User: An arginine on one of the target's helices meets acidic side chains from both chains of this antibody Fv, with another arginine right beside it. The target is a plasmid stabilization system protein from Pseudomonadota.

Target sequence: MAKIGFSPKSRQDLLDIGDYIAKDNRANARRFVAKLMEQCQRIGNAPMGYVSRDDLAQGLRMAALERYVIFFRVIDNTVRIERVLHGARNLPAILERDGEDSAD

Starting design: VH: EVQLQQSGPGLVKPSQTLSLTCAISGDSINKLLLEWNWIRQSPSRGLEWLGRTYLYLSWFNDYAVSVKSRITINPDTSKNQFSLQLNSVTPEDTAVYYCARETLGGDDEDDEAGIDVWGQGTMVTVSS VL: QAVVTQPASVSGSPGQSITISCTGTSSDVGRLNYVSWYQQHPGKAPKLIIYEVSKRASGISYRFSGSKSGNTASLTISGLQAEDEANYYCSSDDDDISFGGGTKVTVL

Structure prediction before any mutation:
Amino acid sequence: MAKIGFSPKSRQDLLDIGDYIAKDNRANARRFVAKLMEQCQRIGNAPMGYVSRDDLAQGLRMAALERYVIFFRVIDNTVRIERVLHGARNLPAILERDGEDSAD
Amino acid sequence: EVQLQQSGPGLVKPSQTLSLTCAISGDSINKLLLEWNWIRQSPSRGLEWLGRTYLYLSWFNDYAVSVKSRITINPDTSKNQFSLQLNSVTPEDTAVYYCARETLGGDDEDDEAGIDVWGQGTMVTVSS
Amino acid sequence: QAVVTQPASVSGSPGQSITISCTGTSSDVGRLNYVSWYQQHPGKAPKLIIYEVSKRASGISYRFSGSKSGNTASLTISGLQAEDEANYYCSSDDDDISFGGGTKVTVL
């Protein structure tokens, strides 16, 4: 089983998702963010069983929960959660910008 | 199975600090989807939620508005325990205090949610 | 500061069905999505019986059922038995957990 780590951007993504839902219903926000984190934990059980998205970024894999997509990489024995994004967003553009930030 | 064992004094003088500890066995305080609560009960007021501590990305606390200025809940991950401190107590703080595990459930329909494990309760009397 | 309101007492004869109401503030449907019910016998800690309005906790009899209509959640106990005599509390989860005042169920 791989250890789970969260990138700085993915940590902010989770906080932003929680804040967005909490504007309407704080109990829903707590429960949904908890479900997202549980799904992230499940990735560590069999990370190579998730679809590759090398088309979006090298080494990237994807999992989903409802309308959200969890992007991660497997680095040694660690799953690094890279982003947690709503599926309606412009995902290729967001991930392209992330790649430019890392190269810098 | 999962058990919550409470400890702490049952008599506290007015203006002092009430301190209780809840030891967790059969589960880990570090698990996701779990939240660790303190709840009290008195004959005149019934059940009253005081607050919770939980680990998402870091440790968070939520406190009931009625006690927010006086309460602290702390996790102790090395001992698999969490504590309650309630400052400046008055006789109105006399109650049975419970620690409790809250499960937030998962994606599966069979995943239970709610406050499903309770400590044995500690009667705390605030009196001279 | 959400308050949920329960009747002080409900009674029934063995074998009958009884219903306990739990009424909250009226304008926020989300406030009643996370209603739980607890049973408490004298001298014991509360026990979770229903969560998320209508789901039975593990090991809870089918005689216990929960429902919601508008701003009122309900616990129904069918086939009332002597061991059902206890206090029953509803709770709602919003920013804070709010417990109802409790309902004493008496089996006649």
């Amino acid at each position: 089983m791989a250890k789970i780590g969260f990138s700085p951007k993915s940590r902010q993504d989770l906080l932003d998702i929680g804040d967005y839902i909490a504007k309407d219903n704080r109990a829903n926000a707590r429960r949904f963010v908890a479900k997202l984190m549980e799904q992230c934990q499940r990735i560590g059980n069999a990370p190579m069983g998730y679809v590759s998205r090398d088309d979006l970024a090298q080494g990237l894999r994807m999992a989903a929960l409802e309308r959200y997509v969890i992007f991660f990489r497997v680095i040694d024995n660690t799953v690094r959660i890279e982003r947690v994004l709503h599926g309606a967003r412009n995902l290729p553009a967001i991930l392209e910008r992330d790649g430019e930030d890392s190269a810098d | 199975e999962v058990q919550l064992q409470q400890s702490g004094p049952g008599l506290v003088k007015p203006s002092q600090t009430l301190s209780l500890t809840c030891a967790i066995s059969g589960d880990s305080i570090n698990k996701l989807l779990l939240e660790w609560n303190w709840i009290r009960q008195s004959p005149s007021r019934g059940l009253e939620w005081l607050g919770r501590t939980y680990l998402y990305l870091s440790w968070f606390n939520d406190y009931a508005v009625s006690v927010k200025s006086r309460i602290t809940i702390n996790p102790d991950t090395s001992k698999n325990q969490f504590s309650l401190q309630l400052n400046s107590v008055t006789p109105e703080d006399t109650a049975v205090y419970y620690c409790a595990r809250e499960t937030l459930g998962g994606d599966d329909e069979d995943d239970e949610a709610g406050i499903d494990v309770w400590g044995q309760g500690t009667m705390v009397t605030v009196s001279s | 500061q959400a308050v949920v309101t329960q009747p002080a007492s409900v009674s029934g004869s063995p074998g009958q069905s009884i219903t306990i109401s739990c009424t909250g503030t009226s304008s926020d449907v989300g406030r009643l999505n996370y209603v739980s019910w607890y049973q408490q016998h004298p001298g014991k800690a509360p026990k979770l019986i229903i969560y998320e309005v209508s789901k039975r906790a593990s090991g809870i009899s089918y005689r216990f059922s929960g429902s919601k209509s508008g701003n009122t959640a309900s616990l129904t106990i069918s086939g009332l038995q002597a061991e059902d005599e206890a206090n029953y509390y509803c709770s709602s989860d919003d920013d804070d957990i709010s417990f109802g005042g409790g309902t004493k169920v008496t089996v006649l």

How should I read the replacements?

Reply: HC and LC mark the binder's heavy and light chains, and numbering is sequential along each chain. That arginine is target R30. Each variant is compared with the running best, initially the starting design. All structures and outcomes here are computed predictions, plausible but unverified by measurement.

User: Would HC L104V with LC D94Q be worth keeping for binding?

Reply: No, predicted binding declines. HC L104 in CDR-H3 grazes target R30, R31 and A34, while LC D94 in CDR-L3 brushes R26, A27 and R30. The variant shortens one side chain and neutralizes the other, but has no reliable pose to explain the decline.

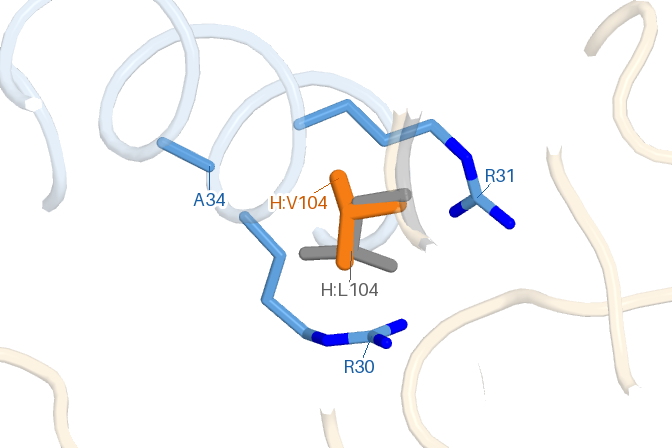
HC L104V overlaid on the earlier pose near target R30, R31 and A34, with the old side chain gray, the new orange and the target blue. The close-ups each come from a single predicted structure, whose polar contacts are dashed; the discussion ignores those that don't recur across predictions.

User: How do HC R52Y and HC D107P affect the thermodynamic favourability of binding?

Reply: It is essentially unaffected in the prediction, so neither is carried forward. In CDR-H2, tyrosine replaces a like-charge encounter with target R30 with a hydrogen bond. In CDR-H3, proline removes an acid near target E38 but gives up a salt bridge to R42, which HC D108 takes over. Gains and losses may cancel.

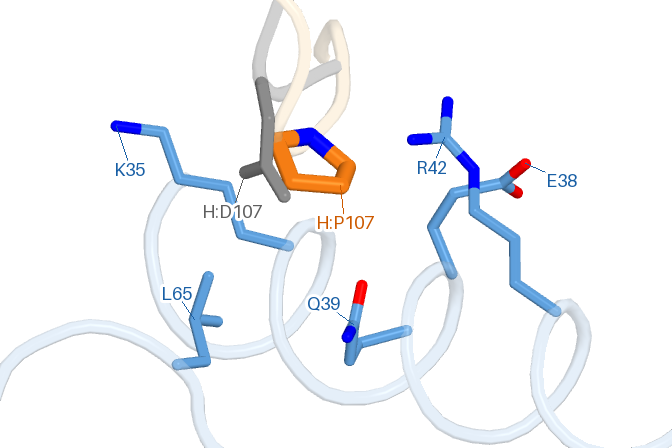
HC D107P with target E38 and R42.

User: Is binding preserved, improved or reduced following HC L33I and LC D93Y?

Reply: Reduced, as modelled. HC L33 in CDR-H1 rests against target A34 and E38, and LC D93 forms salt bridges with R30 and R31. Tyrosine cannot supply that negative charge, but with no dependable pose and two replacements, the cause is uncertain.

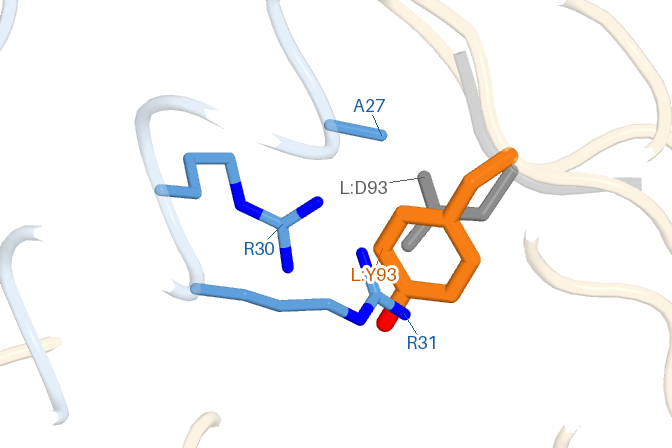
LC D93Y superimposed on the earlier pose near target A27, R30 and R31.

User: Is binding diminished in the variant with HC Y56R and LC D93E?

Reply: No, it is predicted to be greatly enhanced, and this becomes the running best. HC R56 keeps the tyrosine's contacts with target V33 and M37, adds A34 and hydrogen-bonds to the R30 backbone, despite the like charges. The longer LC E93 retains the bridges to R30 and R31 and reaches A27. Either replacement could contribute.

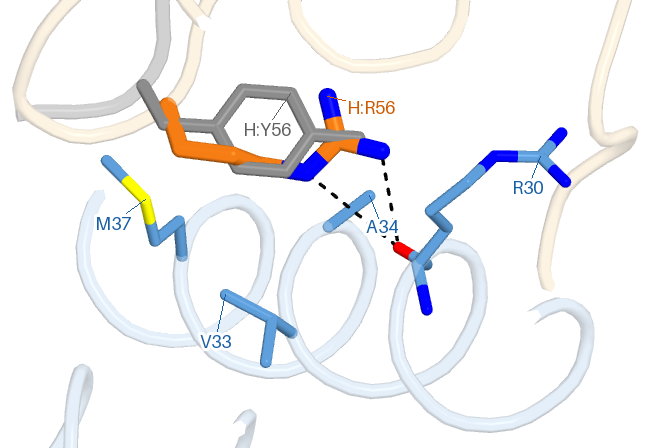
HC Y56R with target R30, V33, A34 and M37.

User: Does the variant with HC L33S and LC Y34N lose affinity?

Reply: Yes, predicted affinity is lost. Serine leaves target A34 and hardly reaches E38. In CDR-L1, asparagine gives up the tyrosine's hydrogen bond to target N28 and most of its packing against A27, N28 and R31. Two acids also lose their bridges to R31. The smaller side chains probably leave the surface poorly covered.

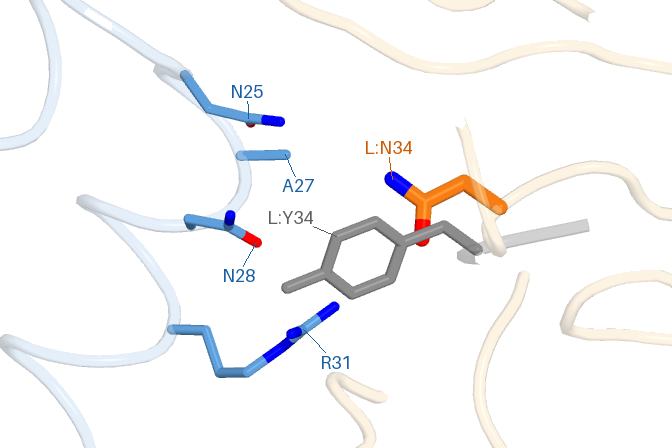
LC Y34N with target A27, N28 and R31.

User: Would HC L33I with HC Y54R be worth adopting?

Reply: No, computed binding declines. Isoleucine, branching closer to the backbone, keeps target E38 but misses A34. HC Y54 lies against target R30, and arginine keeps that contact while adding positive charge beside it. Lost packing and repulsion are both plausible causes.

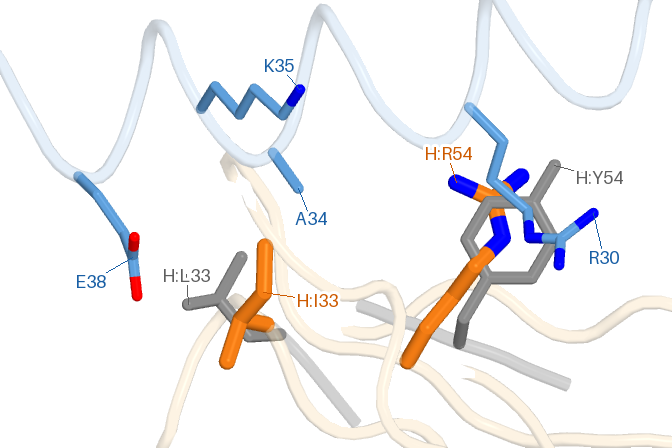
HC L33I and HC Y54R with target R30, A34 and E38.

User: What happens to the favourability of binding with HC R52E and LC Y34H?

Reply: It goes down sharply in the prediction. HC E52 turns a like-charge contact with target R30 into a salt bridge, and HC D62 adds another, but the packing from position 52 disappears. Histidine keeps the N28 hydrogen bond and R31 contact while losing A27. Extra salt bridges do not guarantee a better design.

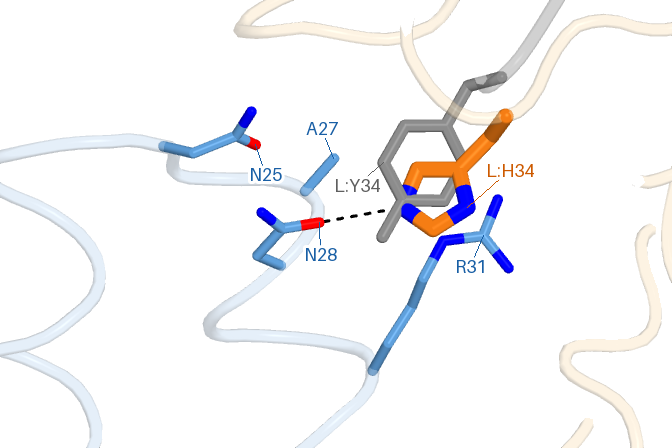
LC Y34H with target A27, N28 and R31.

User: Do HC R56S and HC L57R preserve, improve or reduce binding?

Reply: They greatly reduce predicted binding, and no trustworthy pose emerges. Serine is probably too short to reproduce the contacts of HC R56. HC L57 sits against target F6, R11, L14 and M37, a mostly hydrophobic patch where another positive charge seems ill suited.

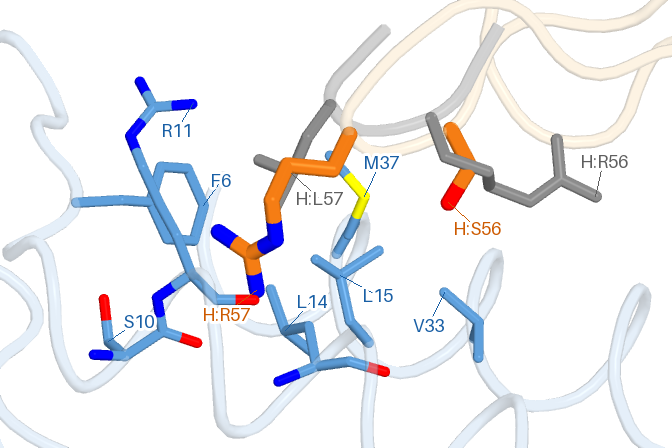
HC L57R and HC R56S placed on the earlier pose near target F6, R11, L14, V33 and M37.

User: Is binding diminished with HC L33Y and HC L104G?

Reply: Yes, it is expected to be much diminished. Despite its size, tyrosine only skims target A34 and E38, where leucine fits closely. Glycine removes the side chain resting on target R31 and may loosen CDR-H3. Packing thins at both sites.

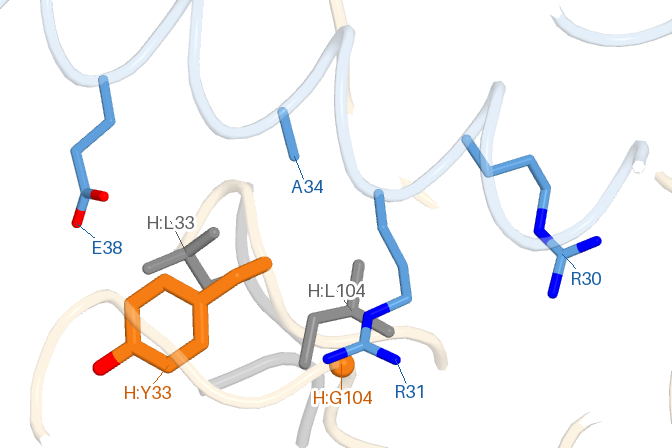
HC L33Y and HC L104G with target R31, A34 and E38.

User: Does the variant with HC R56L and LC E93D lose affinity?

Reply: Yes, the modelled loss is large. Leucine touches only target A34, giving up V33, M37 and the hydrogen bond to the R30 backbone. Aspartate still bridges R30 and R31 but falls short of A27. HC E102 also loses its bridge to R30.

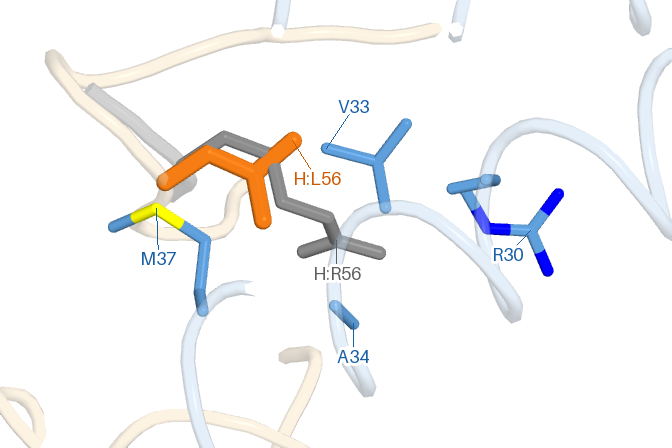
HC R56L with target R30, V33, A34 and M37.

User: Would HC L57Q be worth keeping?

Reply: No, predicted binding declines. Glutamine makes a backbone hydrogen bond with target R11 and touches L14 and L15, but leaves F6 and M37. As the only replacement, it suggests that a polar contact cannot make up for leucine's hydrophobic fit here.

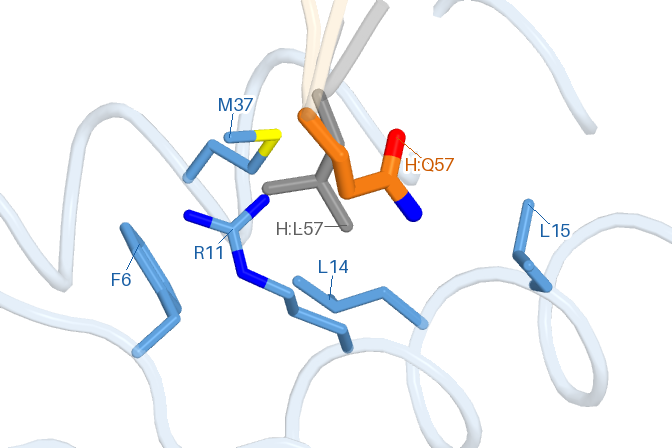
HC L57Q with target F6, R11, L14, L15 and M37.

User: How is the favourability of binding affected by HC R52Q and HC R56Q?

Reply: It goes down steeply, as computed. Both glutamines hydrogen-bond to target R30, HC Q56 through the backbone, and neither repels it. However, position 52 stops packing on R30, and position 56 keeps V33 but loses A34 and M37. The arginines' reach may matter more than their unfavourable charge.

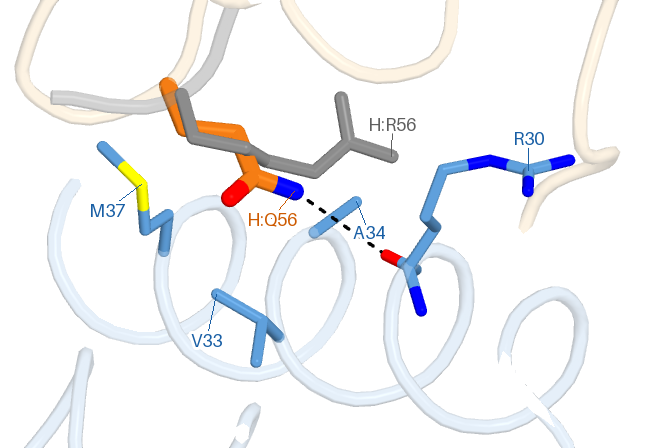
HC R56Q with target R30, V33, A34 and M37.

User: Is binding preserved, improved or reduced following HC R56L alone?

Reply: Greatly reduced, by prediction. Leucine contacts target V33 and A34 but loses M37 and the R30 backbone hydrogen bond, and the bridge from HC E102 to R30 again disappears. This isolates position 56, where arginine seems valuable for combining long reach with a hydrogen-bonding tip.

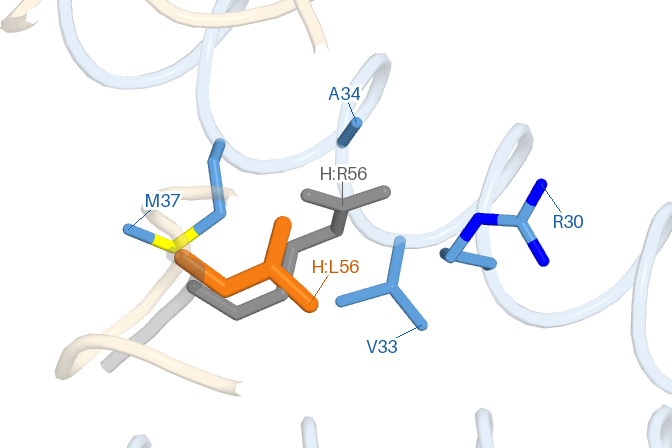
HC R56L with target R30, V33, A34 and M37.

User: Is binding diminished with HC T103N and LC D96E?

Reply: No, predicted binding is enhanced, and the running best takes up both. Neither position, in CDR-H3 or CDR-L3, steadily touches the target before or after. Elsewhere, LC N33 gains a hydrogen bond to target N25, while LC R31 loses one to the target D24 backbone. The contacts do not explain the gain.

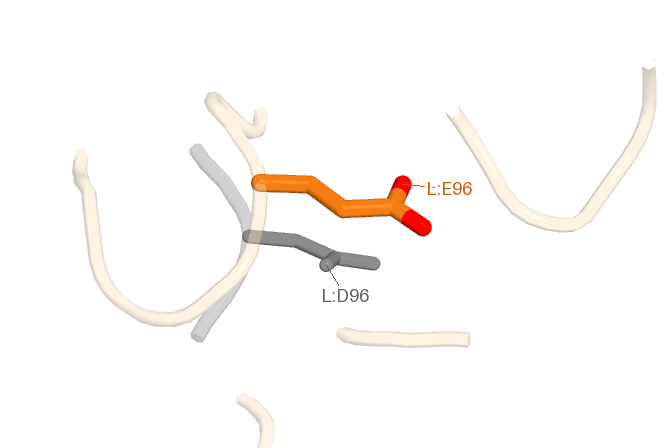
LC D96E, with no target residue close enough to draw.

User: Does the HC L32Y variant lose affinity?

Reply: No, it gains predicted affinity and becomes the running best. Both side chains lie against target M37 from CDR-H1. An aromatic ring may suit the methionine better, although no new contact accounts for the improvement.

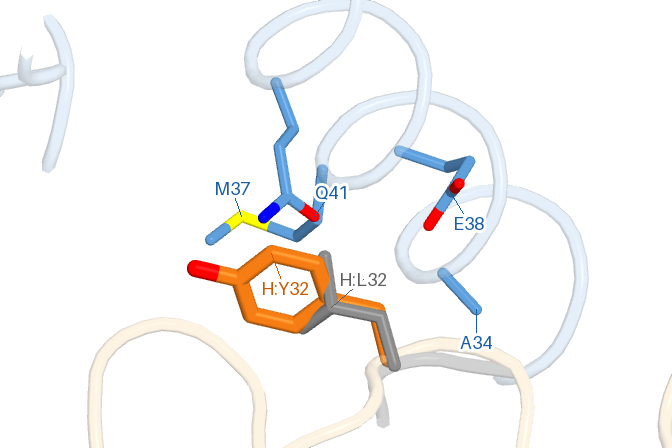
HC L32Y with target A34, M37, E38 and Q41.

User: Would LC Y34F with LC D95N be worth adopting?

Reply: Not especially; modelled binding barely changes, and the running best stands. Phenylalanine keeps the packing on target A27, N28 and R31 without the hydrogen bond. Asparagine stays against R26 without the salt bridge. New hydrogen bonds from LC D94 to the backbone of R26 and A27 may compensate.

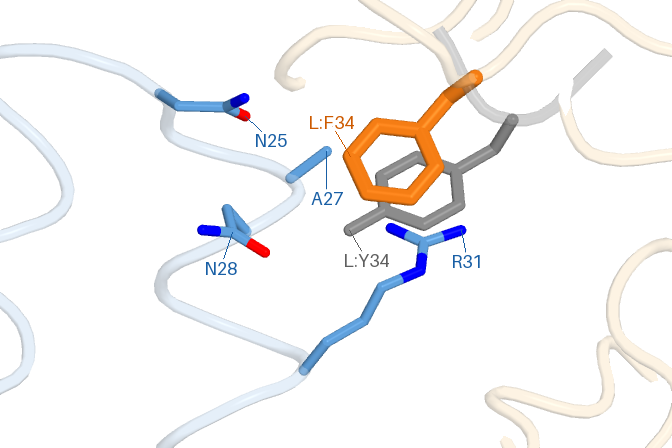
LC Y34F with target A27, N28 and R31.

User: How does the favourability of binding respond to HC Y32W and LC D95Y?

Reply: It goes down in the prediction. Tryptophan adds target F6 and E38 to the M37 contact, while tyrosine stays on R26 but loses the salt bridge. The preceding variant tolerates losing that bridge, so bulk at either position may be the problem.

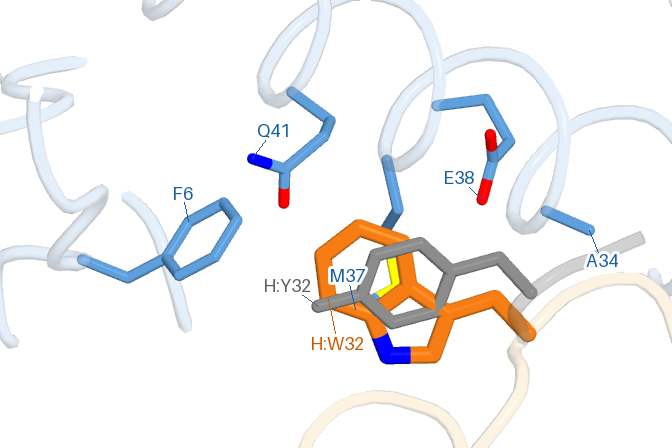
HC Y32W with target F6, M37 and E38.

User: Is binding preserved, improved or reduced following LC N33Q and LC Y34H?

Reply: Preserved, as predicted, so neither is adopted. Glutamine turns a glancing contact with target N25 into a hydrogen bond. Histidine keeps the N28 hydrogen bond and R31 packing but loses A27. Its tolerance here hints that HC R52E drives the earlier drop, though the backgrounds differ.

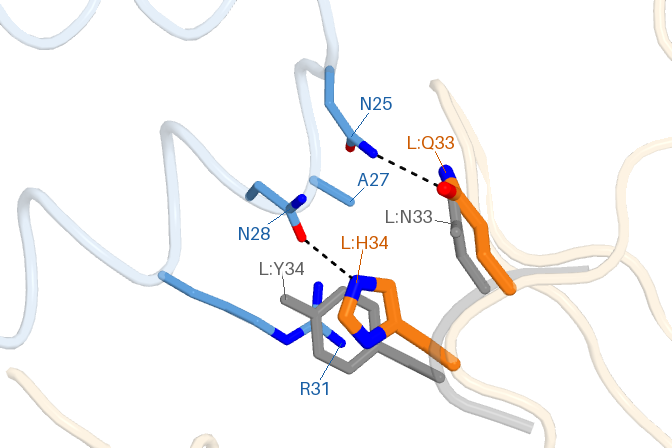
LC Y34H and LC N33Q with target N25, A27, N28 and R31.

User: Which design is best overall?

Reply: The one carrying HC L32Y, Y56R and T103N with LC D93E and D96E. It is predicted to bind far better than the start, with a confidently modelled interface.

Final design: VH: EVQLQQSGPGLVKPSQTLSLTCAISGDSINKYLLEWNWIRQSPSRGLEWLGRTYLRLSWFNDYAVSVKSRITINPDTSKNQFSLQLNSVTPEDTAVYYCARENLGGDDEDDEAGIDVWGQGTMVTVSS VL: QAVVTQPASVSGSPGQSITISCTGTSSDVGRLNYVSWYQQHPGKAPKLIIYEVSKRASGISYRFSGSKSGNTASLTISGLQAEDEANYYCSSEDDEISFGGGTKVTVL

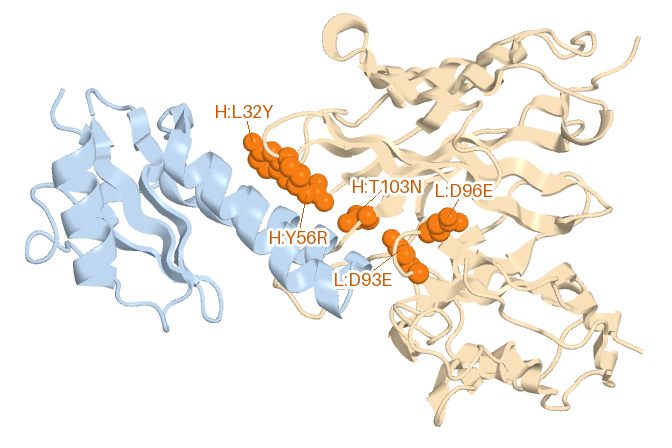
The whole final complex, with the target pale blue, the binder pale orange and side chains that differ from the start as orange spheres.

User: What does this target want from a binder?

Reply: The predictions favor acids facing its arginines: HC E35 at R30, HC E102 at R31 and LC E93 at both, with HC D107 at R42 and LC D95 at R26 appearing more dispensable. They also favor close packing, from HC R52 and Y54 on target R30 and HC L104 on R31.

Further along that helix, they favor arginine at HC 56, reaching the R30 backbone and covering V33, A34 and M37. Leucine suits HC 57 at the F6, L14 and M37 patch, and HC 33 against A34 and E38. Tyrosine suits HC 32 on M37, and an aromatic ring suits LC 34 beside N28 and R31.

They disfavor shorter side chains at HC 56, polar ones at HC 57, and trading packing for a salt bridge or hydrogen bond, though paired replacements leave several individual effects unresolved.